# Reading an Antibody Interface on a GNAT-Family Acetyltransferase

The target is an acetyltransferase (GNAT) family protein from Bacillales.

Target sequence: MITINQVTDPQEIELLFEAYRAFYDQVPTEAARQFLHDRITQGESVALVMKDSGMPIGFVQLYPVFSSLQCQKAFILNDMYMTAAYRNKGLGEQLLQEVFRFAKAQGACYVTLETMPTNAPAKALYKKVGMVADMMQHYTKTL

Starting antibody Fv, heavy and light chains: VH: QVQLQESGPGLVAPSQSLSITCTVSGFSLTKYIVNWVRQPPGKGLEWLGMISGKGVTYYNSALKSRLSISKDNSKSQVFLKMNSLHTDDTARYYCARQKRLSFDYWGQGTTLTVSS VL: DIVLTQSPASLSASVGETVTITCRASGNIIFELAWYQQKQGKSPQLLVYSISSLADGVPSRFSGSGSGTQYSLKINSLQPEDFGSYYCQHYYFGRWTFGGGTKLEIK

Predicted starting complex, target first:
Amino acid sequence: MITINQVTDPQEIELLFEAYRAFYDQVPTEAARQFLHDRITQGESVALVMKDSGMPIGFVQLYPVFSSLQCQKAFILNDMYMTAAYRNKGLGEQLLQEVFRFAKAQGACYVTLETMPTNAPAKALYKKVGMVADMMQHYTKTL
Amino acid sequence: QVQLQESGPGLVAPSQSLSITCTVSGFSLTKYIVNWVRQPPGKGLEWLGMISGKGVTYYNSALKSRLSISKDNSKSQVFLKMNSLHTDDTARYYCARQKRLSFDYWGQGTTLTVSS
Amino acid sequence: DIVLTQSPASLSASVGETVTITCRASGNIIFELAWYQQKQGKSPQLLVYSISSLADGVPSRFSGSGSGTQYSLKINSLQPEDFGSYYCQHYYFGRWTFGGGTKLEIK
């Protein structure tokens, strides 16, 4: 009874989004709830929700970007979260495969993400689903 | 290396106020949540409250009218204040660092006795 | 708020035995569940996080499992250093709840 669908109502994933943020040591705030709501309702992100018999158990949030060299859409997979009870059951792989299918159907030429170099389990999953570590350097200026 | 250490008054009379300080090292209070937990003698653990890196607080709902948690990031200190003390507030008080939805480092605890 | 009920409250076992401690929730756990070990006179120490992930340095004879309202900590082949108290813990929207604890004593 596993389903994966695009989120149109942000309420479907509010609990999962908070759990994701809490896993990364953030706390619940109204600003965070409003952030999620605005990104989805204003079309600034695309979220998919995985459900087990109607119960939300995981989600991804994609941010649209563009490739100027390919003249095509692409996506950043910015958020991915699975509830602890559903981990290590192949569902993360299933969710990523659906992300790739969805992105391709939307005309995207790639899906990209960032992960810590020390995150061996995540890197193993990404390699298993056909993602390749690239050579690009990332520079950040805090404003 | 990550360390937390609690310090407090030891003995306090009923109806007075408690102030306990958690001094941390090896991590920044601007990046981690710190929680307070107490343990009455011979009893289990009771969560009291928390303060986030940005200063957001949550409290145990049964105690929130008497609790205040604050911090001084520059001194690496977190403060627990509790008003209107009762004898059943007698406990060992701990601070603990939160990471990935668990408390990975704990202080040694400091004992508070509330007695007339 | 979700209440966590641990059973048994106390348990006697011999070195080398396998024991299971349970933590029952009054409602479904959506967020995470953790387990802590507390030896007498010491601070609690993280044992298991995210239901089944072992904290750094925790021996593989410990395992956590569960879903919904039922969670367990299993200790295979008990060692002398495993005796003490065990607590489960649940997180929900900025608040934490501990179970009542299980005291594991040497037989």

Every structure here is a computed model, and every verdict on binding is derived from scores on such models, not from a laboratory measurement.

## Light-chain CDR1 and CDR3, facing Ala22 and Arg87

What happens when two light-chain residues become smaller or lose charge, through E32Q in CDR1 and Y91S in CDR3? Counting sequentially along each chain, light-chain Glu32 hydrogen-bonds to the target's Tyr81 and forms a salt bridge with its Arg87, while light-chain Tyr91 packs against the target's Ala22. The variant is predicted to destabilize the complex severely, so the starting antibody remains the working design. The model no longer settles on a reliable arrangement, so new contacts can't be read. A likely factor is that glutamine carries no charge to pair with Arg87, but Y91S changes at the same time.

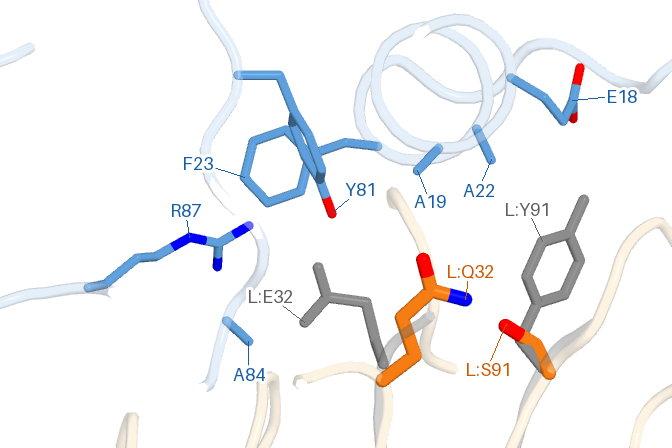
Light-chain E32Q and Y91S near the target's Glu18, Ala19, Ala22, Phe23, Tyr81, Ala84 and Arg87, with old side chains gray, new ones orange and target residues blue. Here and below, any dashes link polar atoms that lie close in one sampled model; only those that persist from model to model count as bonds in the text.

## Both chains, from Leu15 to Pro28

Can four positions change at once: heavy-chain Y58M and L101M with light-chain I30R and S50M? Heavy-chain Tyr58 packs on the target's Pro28 and hydrogen-bonds to its backbone. Heavy-chain Leu101 packs on Ala22 and Phe23, light-chain Ile30 covers Leu15, and light-chain Ser50 sits only loosely near Phe23, Ala84 and Arg87. The combination is predicted to be strongly deleterious, and the working design is unchanged. Again the modelled placement is too uncertain to interpret. I30R puts a charge where an oily side chain met Leu15, a plausible problem, though not one this variant isolates.

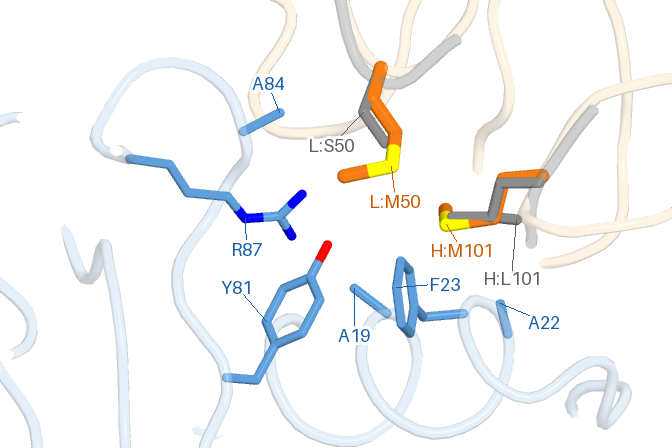
Heavy-chain L101M and light-chain S50M, with the target's Ala19, Ala22, Phe23, Tyr81, Ala84 and Arg87.

How does a different set of four fare, with heavy-chain K99R and L101M and light-chain N28Y and F93L? Heavy-chain Lys99 only brushes the target's Asp25, and light-chain Asn28 has no steady contact. Light-chain Phe93 packs on Leu15, Glu18 and Pro28. Predicted affinity increases, and all four mutations carry forward. Tyr28 now packs on the target's Met55, while Met101 and Leu93 keep the contacts of the residues they replace. The added contact at Met55 may help, but credit belongs to the set.

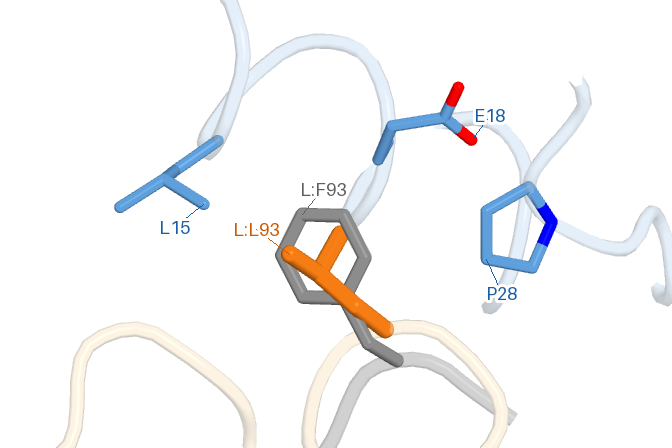
Light-chain F93L, with the target's Leu15, Glu18 and Pro28.

What if polarity is spread across the center, using heavy-chain Y32Q and R99N with light-chain L93E? Heavy-chain Tyr32 and Arg99 both lie at the edge of contact with the target's Asp25; light-chain Leu93 packs on Leu15, Glu18 and Pro28. The variant is predicted to be deleterious, so none of it is kept. Light-chain Glu93 loses Pro28 and places a negative charge close to the target's Glu18, a likely source of repulsion. Its backbone does hydrogen-bond to Glu18, as does light-chain Tyr91, but light-chain Tyr92 lets go of Leu15.

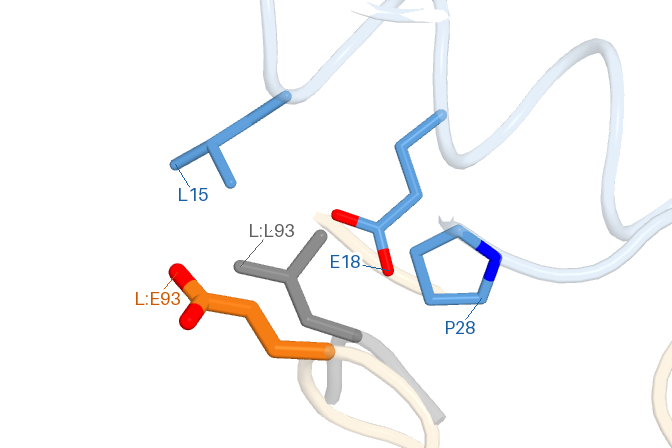
Light-chain L93E, with the target's Leu15, Glu18 and Pro28.

Do heavy-chain I33T, S52M and Y58G, joined by light-chain Y28L, suit this surface? In the working design, heavy-chain Ile33 packs on the target's Asp25 and Val27, Ser52 on Val27, and Tyr58 on Pro28 with a hydrogen bond to its backbone. Light-chain Tyr28 packs on Met55. The complex is predicted to be heavily destabilized, and the working design stands. The modelled pose shifts: Gly58 has no steady contact, Thr33 is only near Val27, and Leu28 leaves Met55 for the fringe of Ala85 and Tyr86. Met52 actually gains Pro28. Losing the Tyr58 side chain probably contributes.

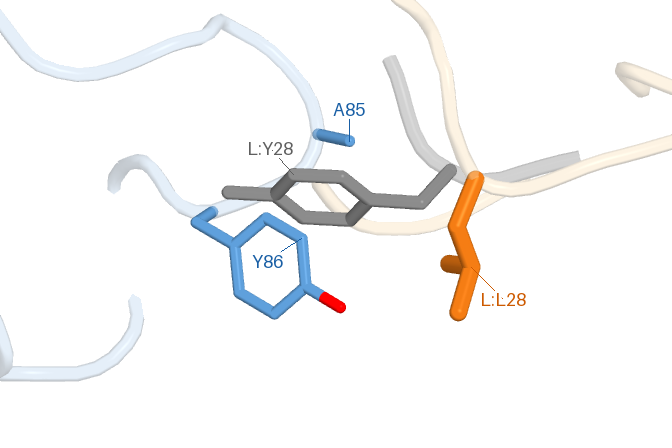
Light-chain Y28L, with the target's Ala85 and Tyr86.

## Light-chain loops around Leu15, Glu18 and Ala84

How much does light-chain CDR1 depend on its two aromatic residues? This variant pairs Y28N with F31G. Tyr28 packs on the target's Met55, and Phe31 on Leu15, Glu18 and Ala19. The pair is predicted to destabilize the complex, and both original residues stay. Asn28 still packs on Met55, whereas Gly31 is left with marginal contact to Ala19, Tyr81 and Ala84. Glycine has no side chain to fill the space, which may explain much of the loss.

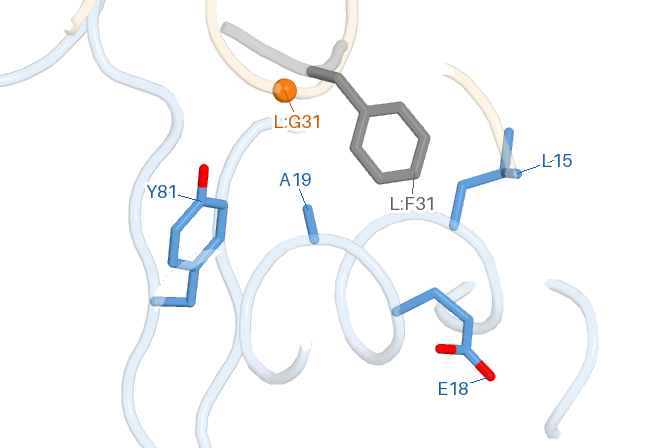
Light-chain F31G, with the target's Leu15, Glu18, Ala19 and Tyr81.

Would a larger, aromatic residue work at light-chain position 93? L93Y is tried alongside heavy-chain R99N. Leu93 packs on the target's Leu15, Glu18 and Pro28, and heavy-chain Arg99 lies just within reach of Asp25. Predicted affinity decreases, and neither mutation is adopted. Tyr93 keeps Glu18 and Pro28 but not Leu15, while Asn99 remains peripheral to Asp25. The missing Leu15 contact is one possible reason; the lost positive charge at position 99 is another.

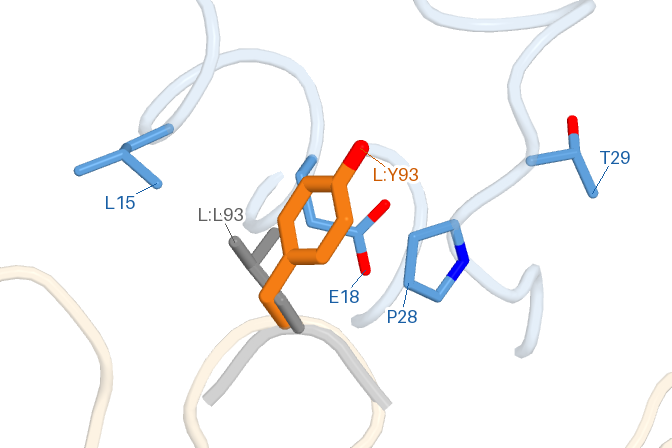
Light-chain L93Y, with the target's Leu15, Glu18, Pro28 and Thr29.

Can light-chain I51P and Y92R be accommodated? Ile51, in CDR2, packs on the target's Ala84 and Ala85; Tyr92, in CDR3, packs on Leu15. Together they are predicted to be neutral, and the working design does not change. Both new residues hold their neighbors more weakly, and light-chain Glu32 loses its hydrogen bond to Tyr81. Yet heavy-chain Arg99 gains a salt bridge with Asp25, and heavy-chain Arg100 a hydrogen bond to the backbone of Phe23. These gains and losses may roughly cancel.

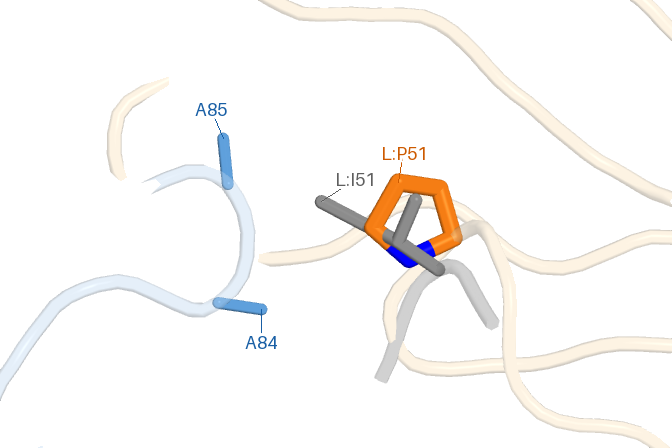
Light-chain I51P, with the target's Ala84 and Ala85.

What does trimming light-chain side chains do, with I30V and S50G? Ile30 packs on the target's Leu15, and Ser50 hovers near Phe23, Ala84 and Arg87. The prediction barely moves: this variant too is neutral and is not carried forward. Val30 still covers Leu15, which fits one small oily residue replacing another. Gly50 is near Ala84 only, and little was anchored there to lose.

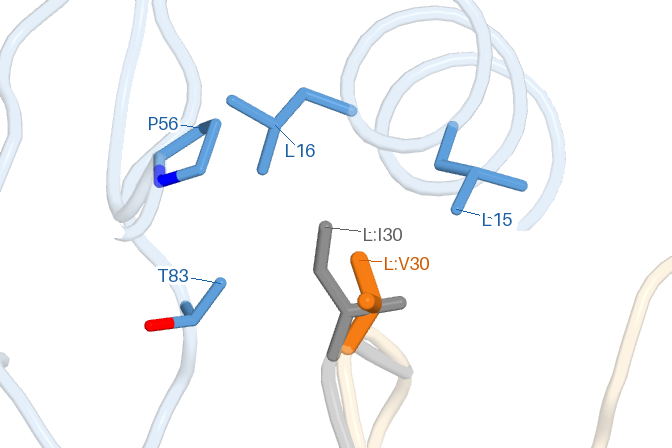
Light-chain I30V, with the target's Leu15, Leu16, Pro56 and Thr83.

## Heavy-chain CDR3, from Asp25 to Phe23

Do residues with little or no target contact matter? Heavy-chain Q98V changes a residue at the margin of the target's Asp25, and light-chain I29L one with no steady contact. The pair is predicted to be beneficial, and both mutations join the working design. Neither new side chain gains a contact of its own. Instead, the neighboring heavy-chain Arg99 now forms a salt bridge with Asp25, a pairing of opposite charges that may account for the gain. Which mutation prompts it is unclear.

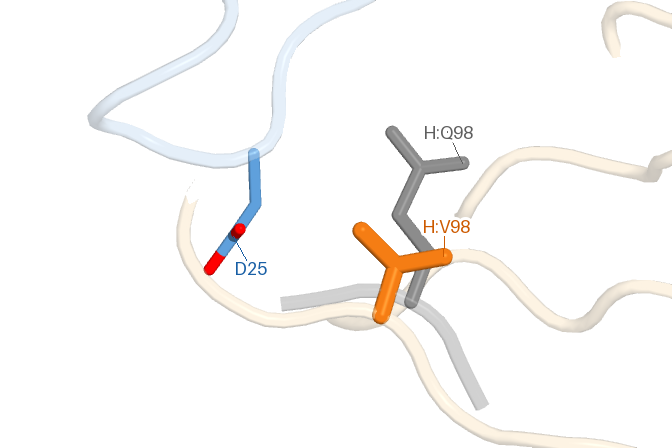
Heavy-chain Q98V, with the target's Asp25.

Is there room for bulk, in the form of heavy-chain I33W, Y58M and M101F with light-chain L93I? Heavy-chain Ile33 packs on the target's Asp25 and Val27, Tyr58 hydrogen-bonds to the backbone of Pro28, and Met101 packs on Ala22 and Phe23. Light-chain Leu93 covers Leu15, Glu18 and Pro28. A large loss of predicted affinity follows, and all four are dropped. With no dependable pose, the contacts cannot say why. Crowding from the larger Trp33 and Phe101 is only a possibility.

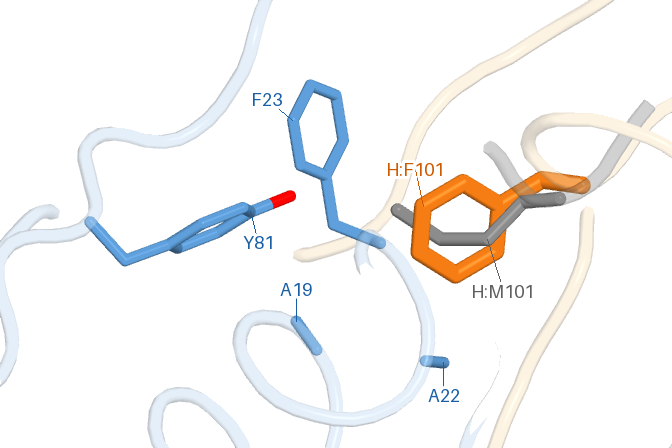
Heavy-chain M101F, with the target's Ala19, Ala22, Phe23 and Tyr81.

## Light-chain contacts with Glu18 and Arg87

What follows from reversing a charge, with light-chain E32K, alongside light-chain Y91P and Y92N and heavy-chain S52A? Light-chain Glu32 hydrogen-bonds to the target's Tyr81, packs on Ala84 and pairs with Arg87. Tyr91 packs on Ala22, Tyr92 on Leu15, and heavy-chain Ser52 on Val27. The variant is predicted to be severely deleterious, leaving the working design as it was. The antibody adopts a different modelled pose, in which all four new residues make only glancing contacts. Lys32 would set positive charge against Arg87, a likely reason the original pose is abandoned.

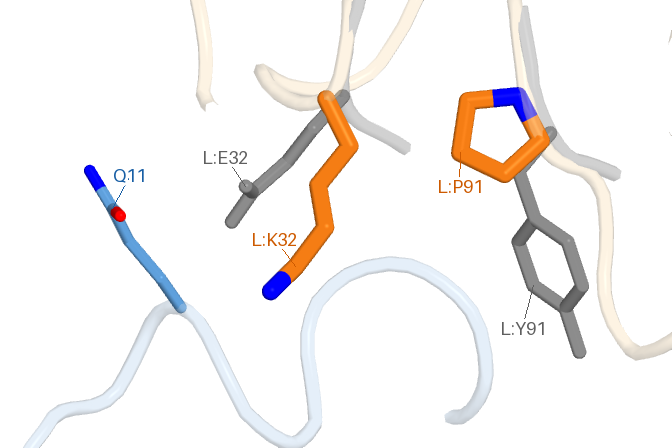
Light-chain E32K and Y91P, with the target's Gln11.

Could a small polar residue serve at light-chain position 93? L93S is paired with heavy-chain I33L. Leu93 packs on the target's Leu15, Glu18 and Pro28, and heavy-chain Ile33 on Asp25 and Val27. The pair is predicted to destabilize the complex and is set aside. Leu33 keeps both of its contacts. Ser93 hydrogen-bonds to Glu18, but its packing is gone, which suggests that the hydrogen bonding does not make up for the lost oily surface.

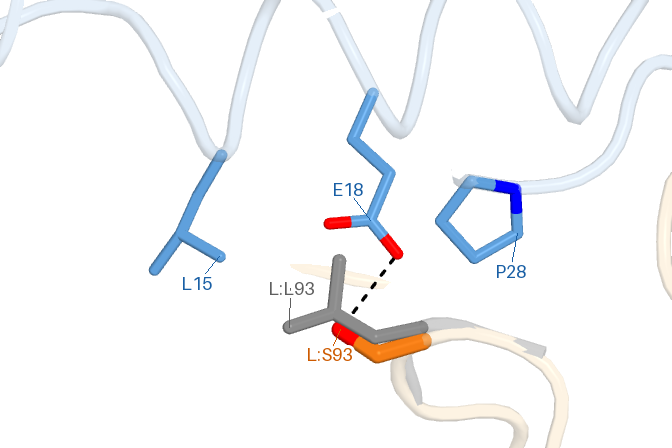
Light-chain L93S, with the target's Leu15, Glu18 and Pro28.

## Light-chain CDR2 at Arg87 and heavy-chain CDR2 at Pro28

Can light-chain position 50 do more? S50E arrives with heavy-chain V98A and S102R. Ser50 sits loosely by the target's Ala84 and Arg87, Val98 skirts Asp25, and Ser102 touches nothing steadily. Predicted affinity increases, and all three mutations are carried forward. Glu50 forms a salt bridge with Arg87, the likeliest contributor given their opposite charges. Elsewhere, heavy-chain Lys54 gains a hydrogen bond to Gln26 and Tyr58 packs on Val27 as well. Arg102 still has no steady contact, so its role is unexplained.

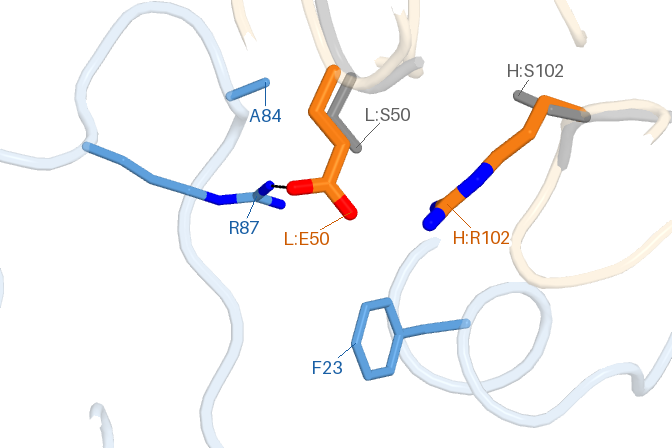
Light-chain S50E and heavy-chain S102R, with the target's Phe23, Ala84 and Arg87.

What is a single hydroxyl worth? Heavy-chain Y58F removes one, while light-chain F31G and E50S change two more contacts. Tyr58 packs on the target's Val27 and Pro28 and hydrogen-bonds to the Pro28 backbone; Phe31 packs on Leu15, Glu18 and Ala19; Glu50 pairs with Arg87. The variant is predicted to be deleterious, and the working design holds. Phe58 keeps the packing but not the hydrogen bond, Gly31 barely reaches Tyr81, and Ser50 swaps the salt bridge for a hydrogen bond. All three losses could matter, so the hydroxyl's own value stays unknown.

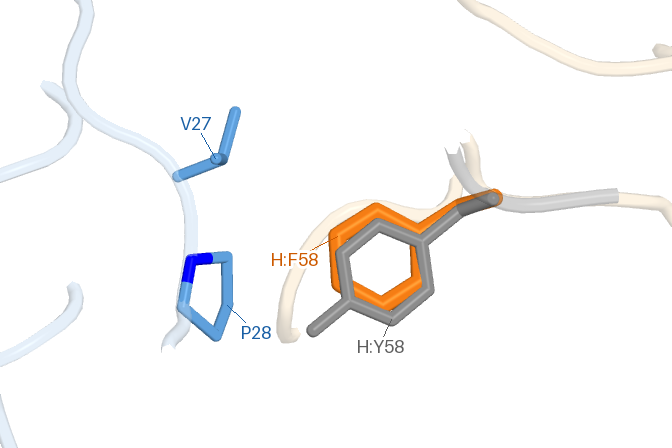
Heavy-chain Y58F, with the target's Val27 and Pro28.

## The whole interface

The best design overall is the one carrying the mutations from the S50E variant and the two earlier sets that were kept. Its predicted affinity is far higher than that of the starting antibody.

Final sequence: VH: QVQLQESGPGLVAPSQSLSITCTVSGFSLTKYIVNWVRQPPGKGLEWLGMISGKGVTYYNSALKSRLSISKDNSKSQVFLKMNSLHTDDTARYYCARARRMRFDYWGQGTTLTVSS VL: DIVLTQSPASLSASVGETVTITCRASGYLIFELAWYQQKQGKSPQLLVYEISSLADGVPSRFSGSGSGTQYSLKINSLQPEDFGSYYCQHYYLGRWTFGGGTKLEIK

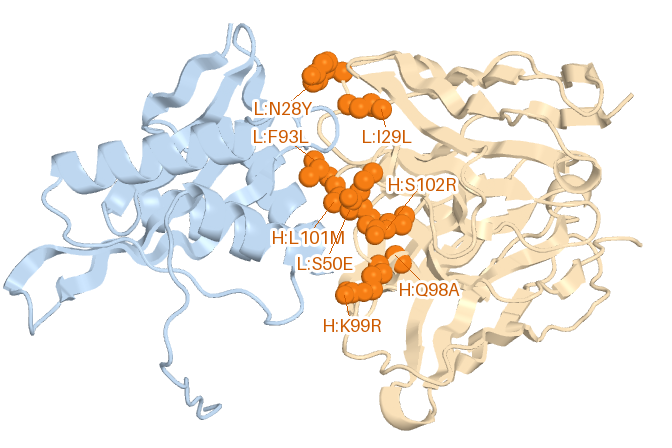
The whole final complex, with the target pale blue, the binder pale orange and side chains that differ from the start shown as orange spheres.

What does this target want from a binder? The predictions favor negative charge facing Arg87: light-chain Glu32 and Glu50 both pair with it, and every replacement of Glu32 falls in a strongly unfavorable variant. On the heavy chain, they favor positive charge at position 99 beside Asp25.

Around Leu15, Glu18 and Pro28, leucine at light-chain position 93 looks best, with glutamate, tyrosine, serine and isoleucine all appearing in losing variants. Light-chain position 30 seems to need a small oily residue, and position 31 an aromatic one, since glycine there coincides with a loss twice. Heavy-chain Tyr58 combines packing with a hydrogen bond at Pro28, and no variant that replaces it does well.

What to avoid, then, is negative charge near Glu18, positive charge facing Arg87, and emptied space at light-chain position 31. Because every variant combines mutations, these remain well-supported guesses about single positions, not isolated effects.